# Antibody substitutions at the surface of a bacterial DsbD domain

The surface this antibody covers is made mostly of strands and loops, with hydrophobic side chains lying among arginines and acidic residues. It belongs to a bacterial thiol:disulfide interchange protein DsbD N-terminal domain-containing protein. The binder is an Fv, a pair of heavy-chain and light-chain variable domains. Every structure and binding outcome here is computed, not measured.

Target sequence: MGRALALLAGCLLLSPTANADLADLLGDRPTILSPQQAFAPQLVAGADGRLQVQFRIAPGHYLYRDRLQLTDATGAPLQAELPPGDVYDDPEFGRVAVLRGDQNIHLPVPARPGAAIGLRYQGCAQDRLCYAPVSVQLQLPE

Starting design: VH: QITLKESGPTLVKPTQTLTLTCTFSGFSLSTTRFEVSWIRQPPGKALEWLALILKSGDKFNNPSLKSRLTVTKDTSKNQVVLTMTNMDPVDTATYYCARLKFDGSFAYWGQGTLVTVSS VL: DIQMTQSPSSLSTSVGDRVTITCRASQGIQRNLAWYQQKPGKAPKLLIYEASSLESGVASRFSGSGSGTDFTFTISSLQPEDVATYFCQQIDWSSSTFGQGTKLEIK

In silico complex, binder last:
């Protein structure tokens, strides 16, 4: 009703600059998620008795498939079964394979109580930002 | 070779608004991230991160400075602009712009520009 | 906010000596830490990223170690050109915090 006119007046007072500034002025942009919220990695026991890393990748986000690094408790590389992903023309790195949505990464490691691995991952909020790489230790409950 | 250079006034009176420009060159816009931070250092004191602007235009400001900071970019001029309102003598510092590496560290810095705030 | 506590605040030692500087984070930051060298009147220079990775073109006498909350920067054999102030940086996806610095001098 009258709210559209007030928004137009607000825009004239606040933003003299580019497209991003206009979007900020209008308040349209969703909150940028933390990497933990955007990718939500978890270590779980698979039905086959082996470890899996689960990612719950938020809508509008993707992981770089080939930038995933998994290590055992000694820091030695683990061989993981990576999903093929999709080819994507990334603005920063060109043509790369990316993962989207819910993903399971199978590891050749028994799922024992207290089992732990190192995970390093990197991803982006599409058309907003690319996060710095994140390194975490993931562990099953004791 | 990637370079950054800060430009703007070196003397500002209290309550005035500071505007600094970071001009960068020596890289392709299509292959290089445009993630730039402003960082300051009061004489003899620690570095203080001020703001980050992303290629998308998304911005992050140091919460301790609240809404005093505005960062904008002009990719056609290879420039990022910092505006800081209501300057005070405690804001006297060398101001740097720096470009992020893919890991979030700062490998490329401008030479810095000293801004003195006094009456 | 994550606070970075750096020690010592200053250090005076001899050419050839081993130098050790530490940073402690107020909470765990994994390996998201960088080390910088800053000479008077100059911008900082990146030496170490991701806690222990040596930046290209940096001398091998510089090293870093640690993870979680406790981090160490080492110069294996101090050289005259290493007189500078050294800073750690906590890296976060949206912000950053620096240690207060360690001023390194030669006796």
């Amino acid at each position: 009703m009258g709210r559209a006119l007030a928004l137009l007046a607000g825009c004239l007072l606040l933003s003299p600059t580019a497209n991003a500034d206009l979007a900020d002025l209008l308040g349209d942009r969703p909150t940028i998620l933390s990497p933990q919220q955007a990718f939500a990695p978890q270590l779980v026991a698979g039905a086959d008795g082996r470890l899996q890393v689960q990612f719950r990748i938020a809508p509008g986000h993707y992981l770089y498939r080939d930038r995933l690094q998994l290590t055992d408790a000694t820091g030695a590389p683990l061989q993981a079964e990576l999903p093929p992903g999709d080819v994507y023309d990334d603005p920063e790195f060109g043509r790369v394979a990316v993962l989207r949505g819910d993903q399971n990464i199978h590891l050749p490691v028994p799922a024992r109580p207290g089992a732990a691995i190192g995970l390093r991952y990197q991803g982006c909020a599409q058309d907003r930002l690319c996060y710095a790489p994140v390194s975490v230790q993931l562990q099953l409950p004791e | 070779q990637i370079t950054l250079k800060e430009s703007g006034p070196t003397l500002v009176k209290p309550t005035q608004t500071l505007t600094l420009t970071c001009t960068f060159s020596g890289f392709s816009l299509s292959t290089t991230r445009f993630e730039v931070s402003w960082i300051r250092q009061p004489p003899g004191k620690a570095l203080e991160w001020l703001a980050l602007i992303l290629k998308s235009g998304d911005k992050f400001n140091n919460p301790s400075l609240k809404s005093r900071l505005t960062v904008t970019k002009d990719t056609s001029k290879n420039q990022v602009v910092l505006t800081m309102t209501n300057m005070d003598p405690v804001d006297t510092a060398t101001y740097y712009c720096a470009r992020l590496k893919f890991d979030g560290s700062f490998a490329y810095w401008g030479q810095g520009t000293l801004v003195t705030v006094s009456s | 906010d994550i606070q970075m506590t750096q020690s010592p605040s200053s250090l005076s030692t001899s050419v050839g000596d081993r130098v050790t500087i530490t940073c402690r984070a107020s909470q765990g930051i994994q390996r998201n830490l960088a080390w910088y060298q800053q000479k008077p009147g100059k911008a900082p220079k990146l030496l170490i990223y991701e806690a222990s990775s040596l930046e290209s073109g940096v001398a091998s006498r510089f090293s870093g170690s640690g993870s979680g909350t406790d981090f160490t920067f080492t110069i294996s054999s101090l050289q005259p050109e290493d007189v500078a102030t050294y800073f750690c940086q906590q890296i976060d996806w949206s912000s950053s915090t620096f240690g207060q610095g360690t001023k390194l001098e030669i006796k």

Residues are numbered sequentially along each chain, without an antibody numbering scheme. Each design is made from and compared with the parent, the best design so far.

## Heavy-chain S30I and light-chain W93Q

What do S30I and W93Q do together? Predicted binding is far weaker. In the parent, light-chain W93 rests against target I32, L33, S34, P35 and Y131, while heavy-chain S30 makes no steady contact. The variant has no reliable pose, but losing the large ring is the likelier cause.

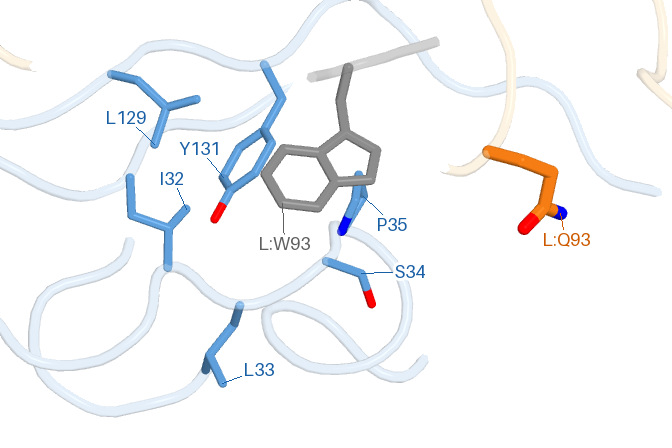
Light-chain W93Q laid onto the parent's pose by target I32–P35 and Y131, with the old side chain gray, the new orange and target residues blue. These views use one predicted model apiece and draw its polar contacts as dashes; the text counts only contacts that most of the models share.

## Heavy-chain K59L and light-chain E50Q

How does K59L fare with E50Q? The pair weakens predicted binding and leaves the pose uncertain. Heavy-chain K59 has no regular partner, whereas light-chain E50 forms a salt bridge with target R120. Neutral glutamine cannot keep that bridge, which may explain the loss.

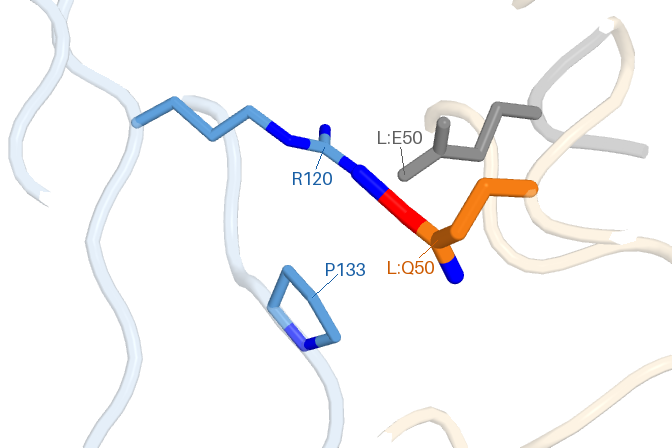
Light-chain E50Q with target R120 and P133.

## Heavy-chain L54D and light-chain W93T

What follows from L54D plus W93T? Predicted binding falls sharply. Heavy-chain L54 normally touches target L129, so both substitutions put polar groups where hydrophobic ones meet the target. No dependable pose emerges, and either could be responsible.

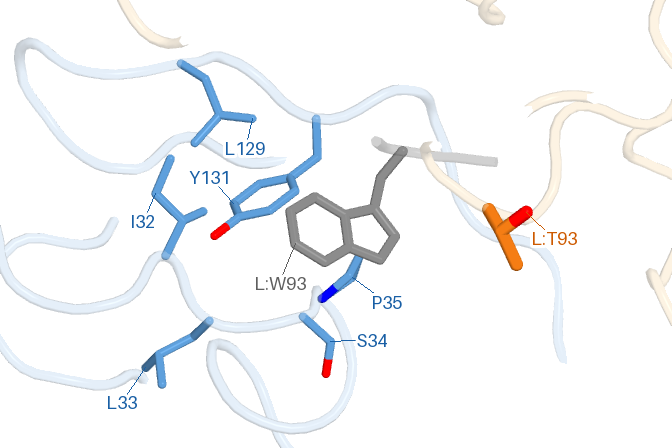
Light-chain W93T laid onto the parent's pose by target I32–P35, L129 and Y131.

## Heavy-chain S56N and G57R

What happens with S56N and G57R? Modelled binding is much weaker, with no trustworthy pose. The parent's heavy-chain S56 hydrogen-bonds to the backbone of target R128, and heavy-chain G57 grazes target R29. Asparagine may disturb that bond, while the new arginine may be repelled by the target's own.

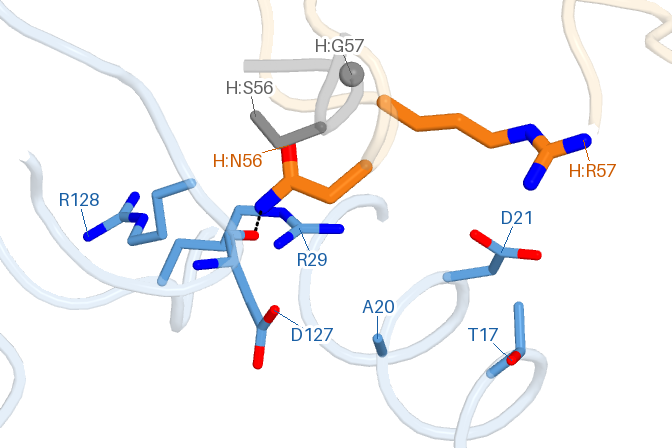
Heavy-chain S56N and G57R with target R29, D127 and R128.

## Light-chain Q30K

Does Q30K make a difference? It makes predicted binding far weaker. The glutamine lies against target S135, but the lysine variant cannot be placed confidently. Extra positive charge may be unwelcome, since neighbouring light-chain R31 already sits near target R120.

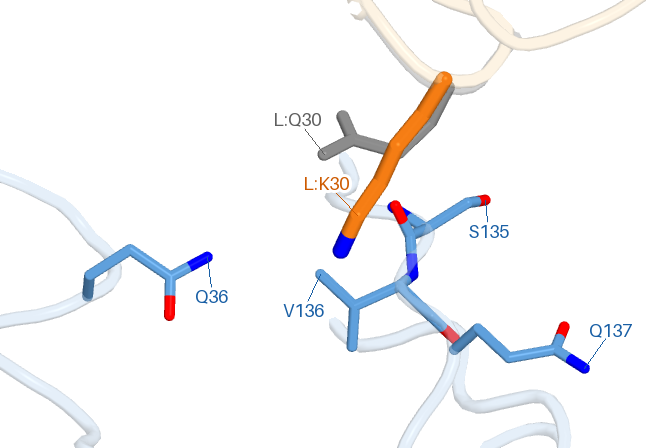
Light-chain Q30K laid onto the parent's pose by target Q36 and S135–Q137.

## Heavy-chain K59R

And K59R? Predicted binding is about the same, so the parent stays. Lysine has no steady contact, while arginine, in a shifted pose, forms a salt bridge with target D24 and approaches target R29. Attraction and repulsion may cancel.

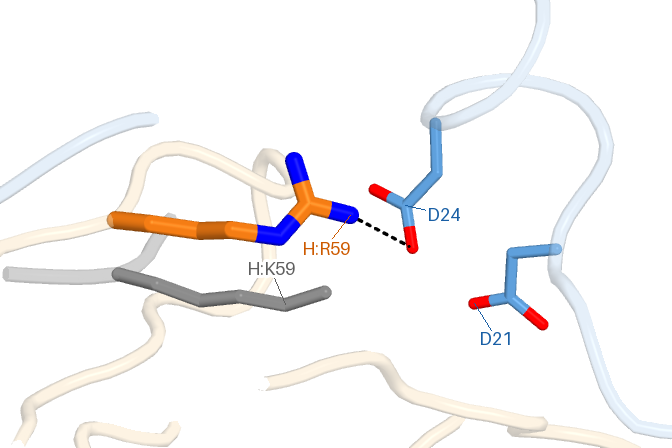
Heavy-chain K59R with target D21 and D24.

## Heavy-chain R33N and D58M

Where do R33N and D58M lead? To much weaker predicted binding and an unresolved pose. In the parent, heavy-chain R33 touches target E92, and heavy-chain D58 forms salt bridges with target R29 and R128. Losing those bridges is a plausible cost, though R33N may contribute.

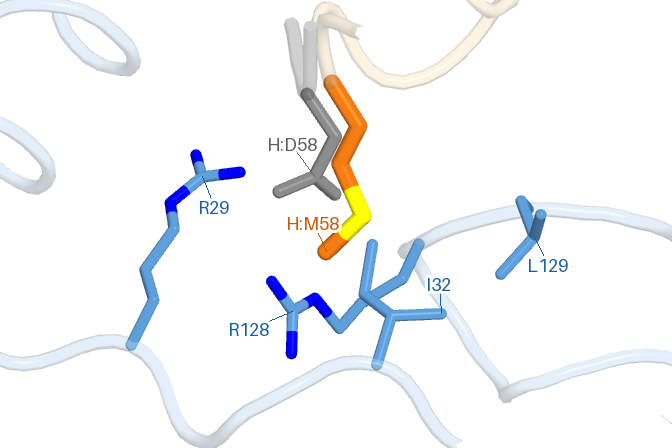
Heavy-chain D58M laid onto the parent's pose by target R29, I32 and R128.

## Light-chain Q30W

How does Q30W compare? Binding is predicted to be weaker. Tryptophan may fit poorly where glutamine meets target S135, but without a reliable pose the contacts cannot settle this.

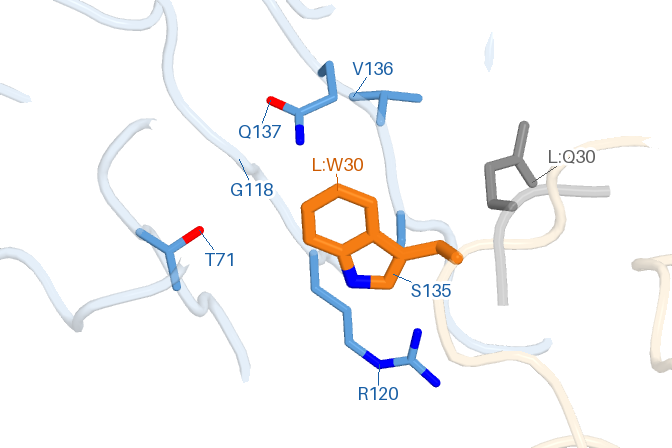
Light-chain Q30W with target R120 and S135–Q137.

## Heavy-chain L54Y

What does L54Y do? Predicted binding is far stronger, and this design becomes the parent. Tyrosine, in the second heavy-chain binding loop, lies against target L129 as leucine does. The pose shifts, so that heavy-chain D58 presses against target R128 and heavy-chain F60 leaves target I32. The broader ring may seat the loop better, although the contacts alone do not explain so large a gain.

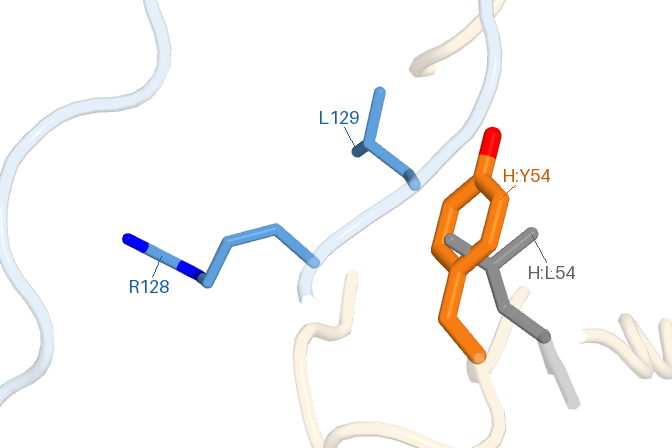
Heavy-chain L54Y with target R128 and L129.

## Heavy-chain D58R and light-chain W93F

What comes of pairing D58R with W93F? Computed binding is far weaker, and the pose is uncertain. The first substitution turns the salt-bridge partner of target R128 into a like charge. The second shrinks the ring covering target I32–P35, L129 and Y131. Both could hurt.

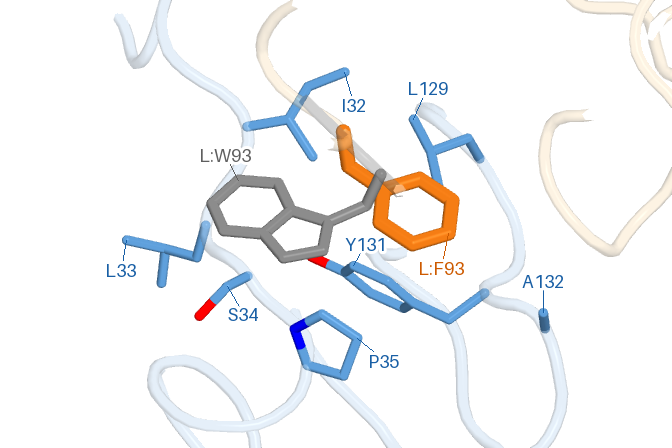
Light-chain W93F with target I32–P35, L129 and Y131.

## Light-chain W93L

What about W93L alone? It greatly weakens predicted binding. Leucine still reaches target L129 and Y131 but gives up the whole I32–P35 stretch. Hydrophobic character alone seems insufficient: this patch appears to need the breadth of tryptophan.

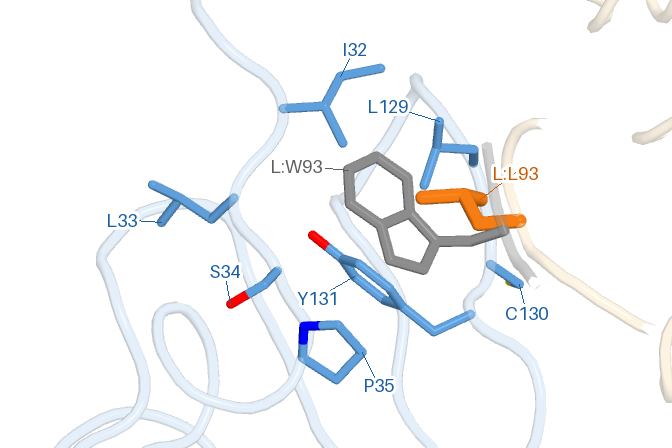
Light-chain W93L with target I32–P35 and L129–Y131.

## Heavy-chain F102L

Does F102L change things? Predicted binding holds roughly level, and the substitution is not kept. In the third heavy-chain binding loop, leucine retains phenylalanine's contacts with target F93 and Q122 and adds target C130. An aromatic ring appears dispensable here.

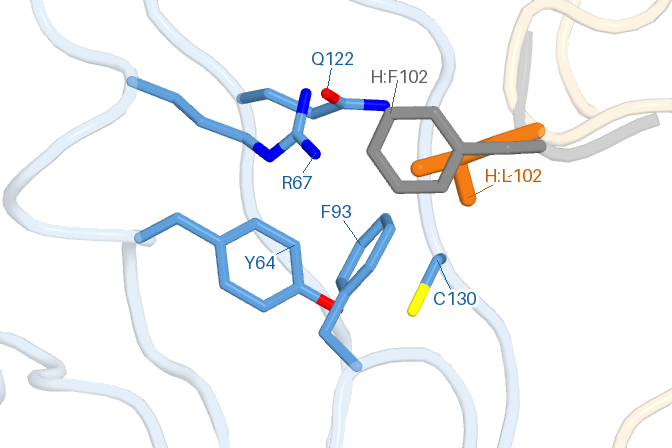
Heavy-chain F102L with target F93, Q122 and C130.

## Light-chain Q30Y and R31S

How do Q30Y and R31S combine? There is little change in predicted binding, so the parent stands. Tyrosine extends glutamine's contact with target S135 to V134 and V136, and hydrogen-bonds to target Q36. Serine only brushes target S135, losing both arginine's packing and its like-charge encounter with target R120. Gains and losses may balance.

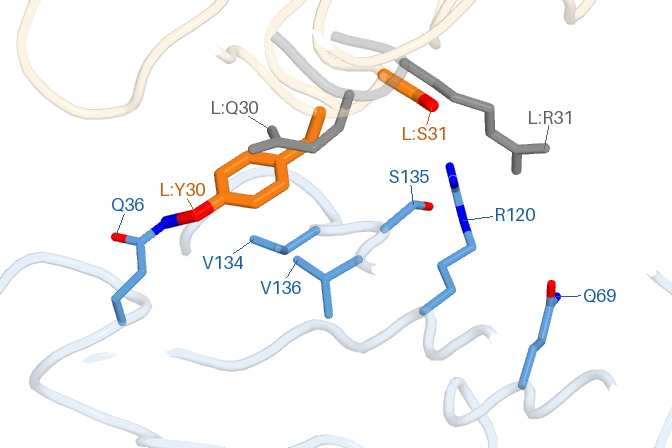
Light-chain Q30Y and R31S with target Q36, R120 and V134–V136.

## Heavy-chain I53L and D58Y

What is the effect of I53L with D58Y? Predicted binding weakens. Neither side chain at heavy-chain 53 steadily touches the target. The tyrosine lies against target P30, I32 and R128, but that packing probably fails to replace aspartate's salt bridge to R128.

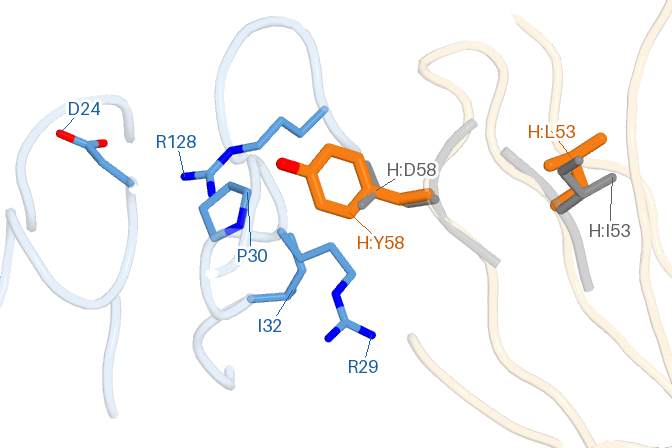
Heavy-chain D58Y and I53L with target P30, I32 and R128.

## Heavy-chain K59S

How does K59S fare? Predicted binding is essentially unchanged, and the parent keeps its lysine. Neither residue has a steady target contact, consistent with a tolerant position.

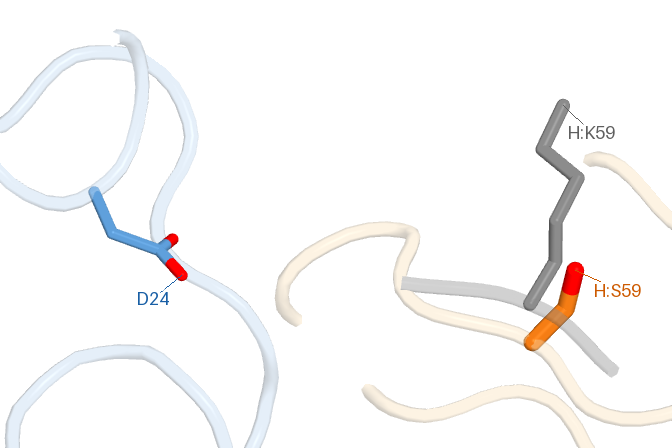
Heavy-chain K59S with target D24.

## Heavy-chain D58S

And D58S by itself? Binding is predicted to be much weaker. Serine only skims target I32, R128 and L129, and the salt bridge to R128 disappears. A backbone hydrogen bond from heavy-chain S56 to target R29 goes too. Together with the other substitutions here, this suggests that the negative charge matters.

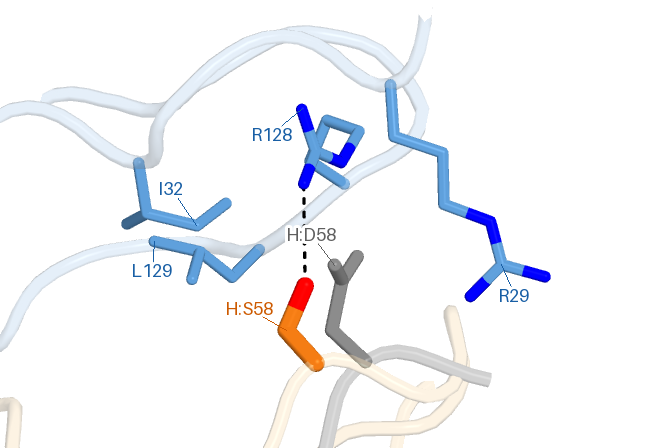
Heavy-chain D58S with target R29, I32, R128 and L129.

## Heavy-chain K55W and light-chain N32D

What happens when K55W accompanies N32D? Predicted binding is stronger, and both are carried forward. Where lysine has no steady contact, tryptophan lies across target R128, L129 and C130, while heavy-chain R33 loses its contact with C130. Light-chain D32 gives up asparagine's hydrogen bond to the backbone of target P133 and hardly reaches that residue. The new packing may drive the gain, but neither substitution is tested alone.

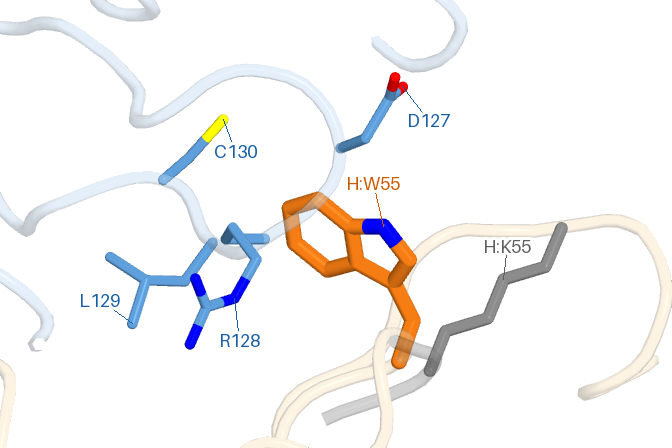
Heavy-chain K55W with target D127–C130.

## Heavy-chain L54Y and K55W with light-chain N32D

The best design overall carries these three substitutions. Its predicted binding is far stronger than the starting design's, and its interface is modelled with confidence.

Final design: VH: QITLKESGPTLVKPTQTLTLTCTFSGFSLSTTRFEVSWIRQPPGKALEWLALIYWSGDKFNNPSLKSRLTVTKDTSKNQVVLTMTNMDPVDTATYYCARLKFDGSFAYWGQGTLVTVSS VL: DIQMTQSPSSLSTSVGDRVTITCRASQGIQRDLAWYQQKPGKAPKLLIYEASSLESGVASRFSGSGSGTDFTFTISSLQPEDVATYFCQQIDWSSSTFGQGTKLEIK

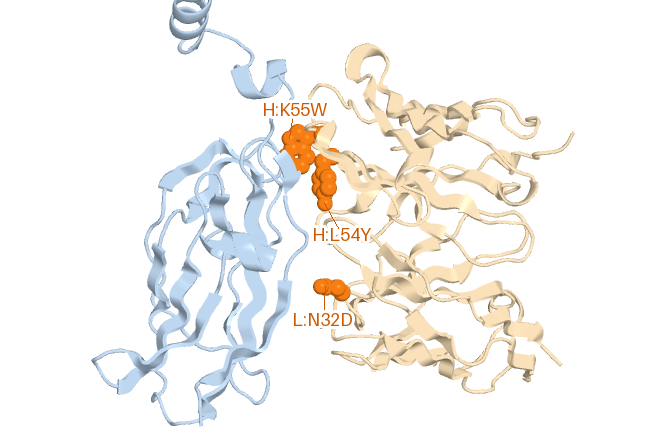
The whole final complex, with the target pale blue, the binder pale orange and side chains that differ from the start as orange spheres.

## What this target wants from a binder

The predictions favor broad aromatic side chains around target L129. Light-chain W93 spans from there to target Y131 and I32–P35, and tyrosine outperforms leucine at heavy-chain 54. Heavy-chain W55 adds coverage of target R128–C130, though it is favored only as tested, alongside light-chain N32D.

They also favor acids facing the target's arginines: heavy-chain D58 against R29 and R128 and, less certainly, light-chain E50 against R120. The small heavy-chain S56 and G57 look worth keeping. Heavy-chain 102 accepts phenylalanine or leucine against target F93, and heavy-chain 59 accepts lysine, arginine or serine.

The predictions argue against shrinking light-chain W93, neutralizing or reversing heavy-chain D58, and putting lysine or tryptophan at light-chain 30. Extra contacts alone do not guarantee stronger predicted binding, especially when they replace a salt bridge.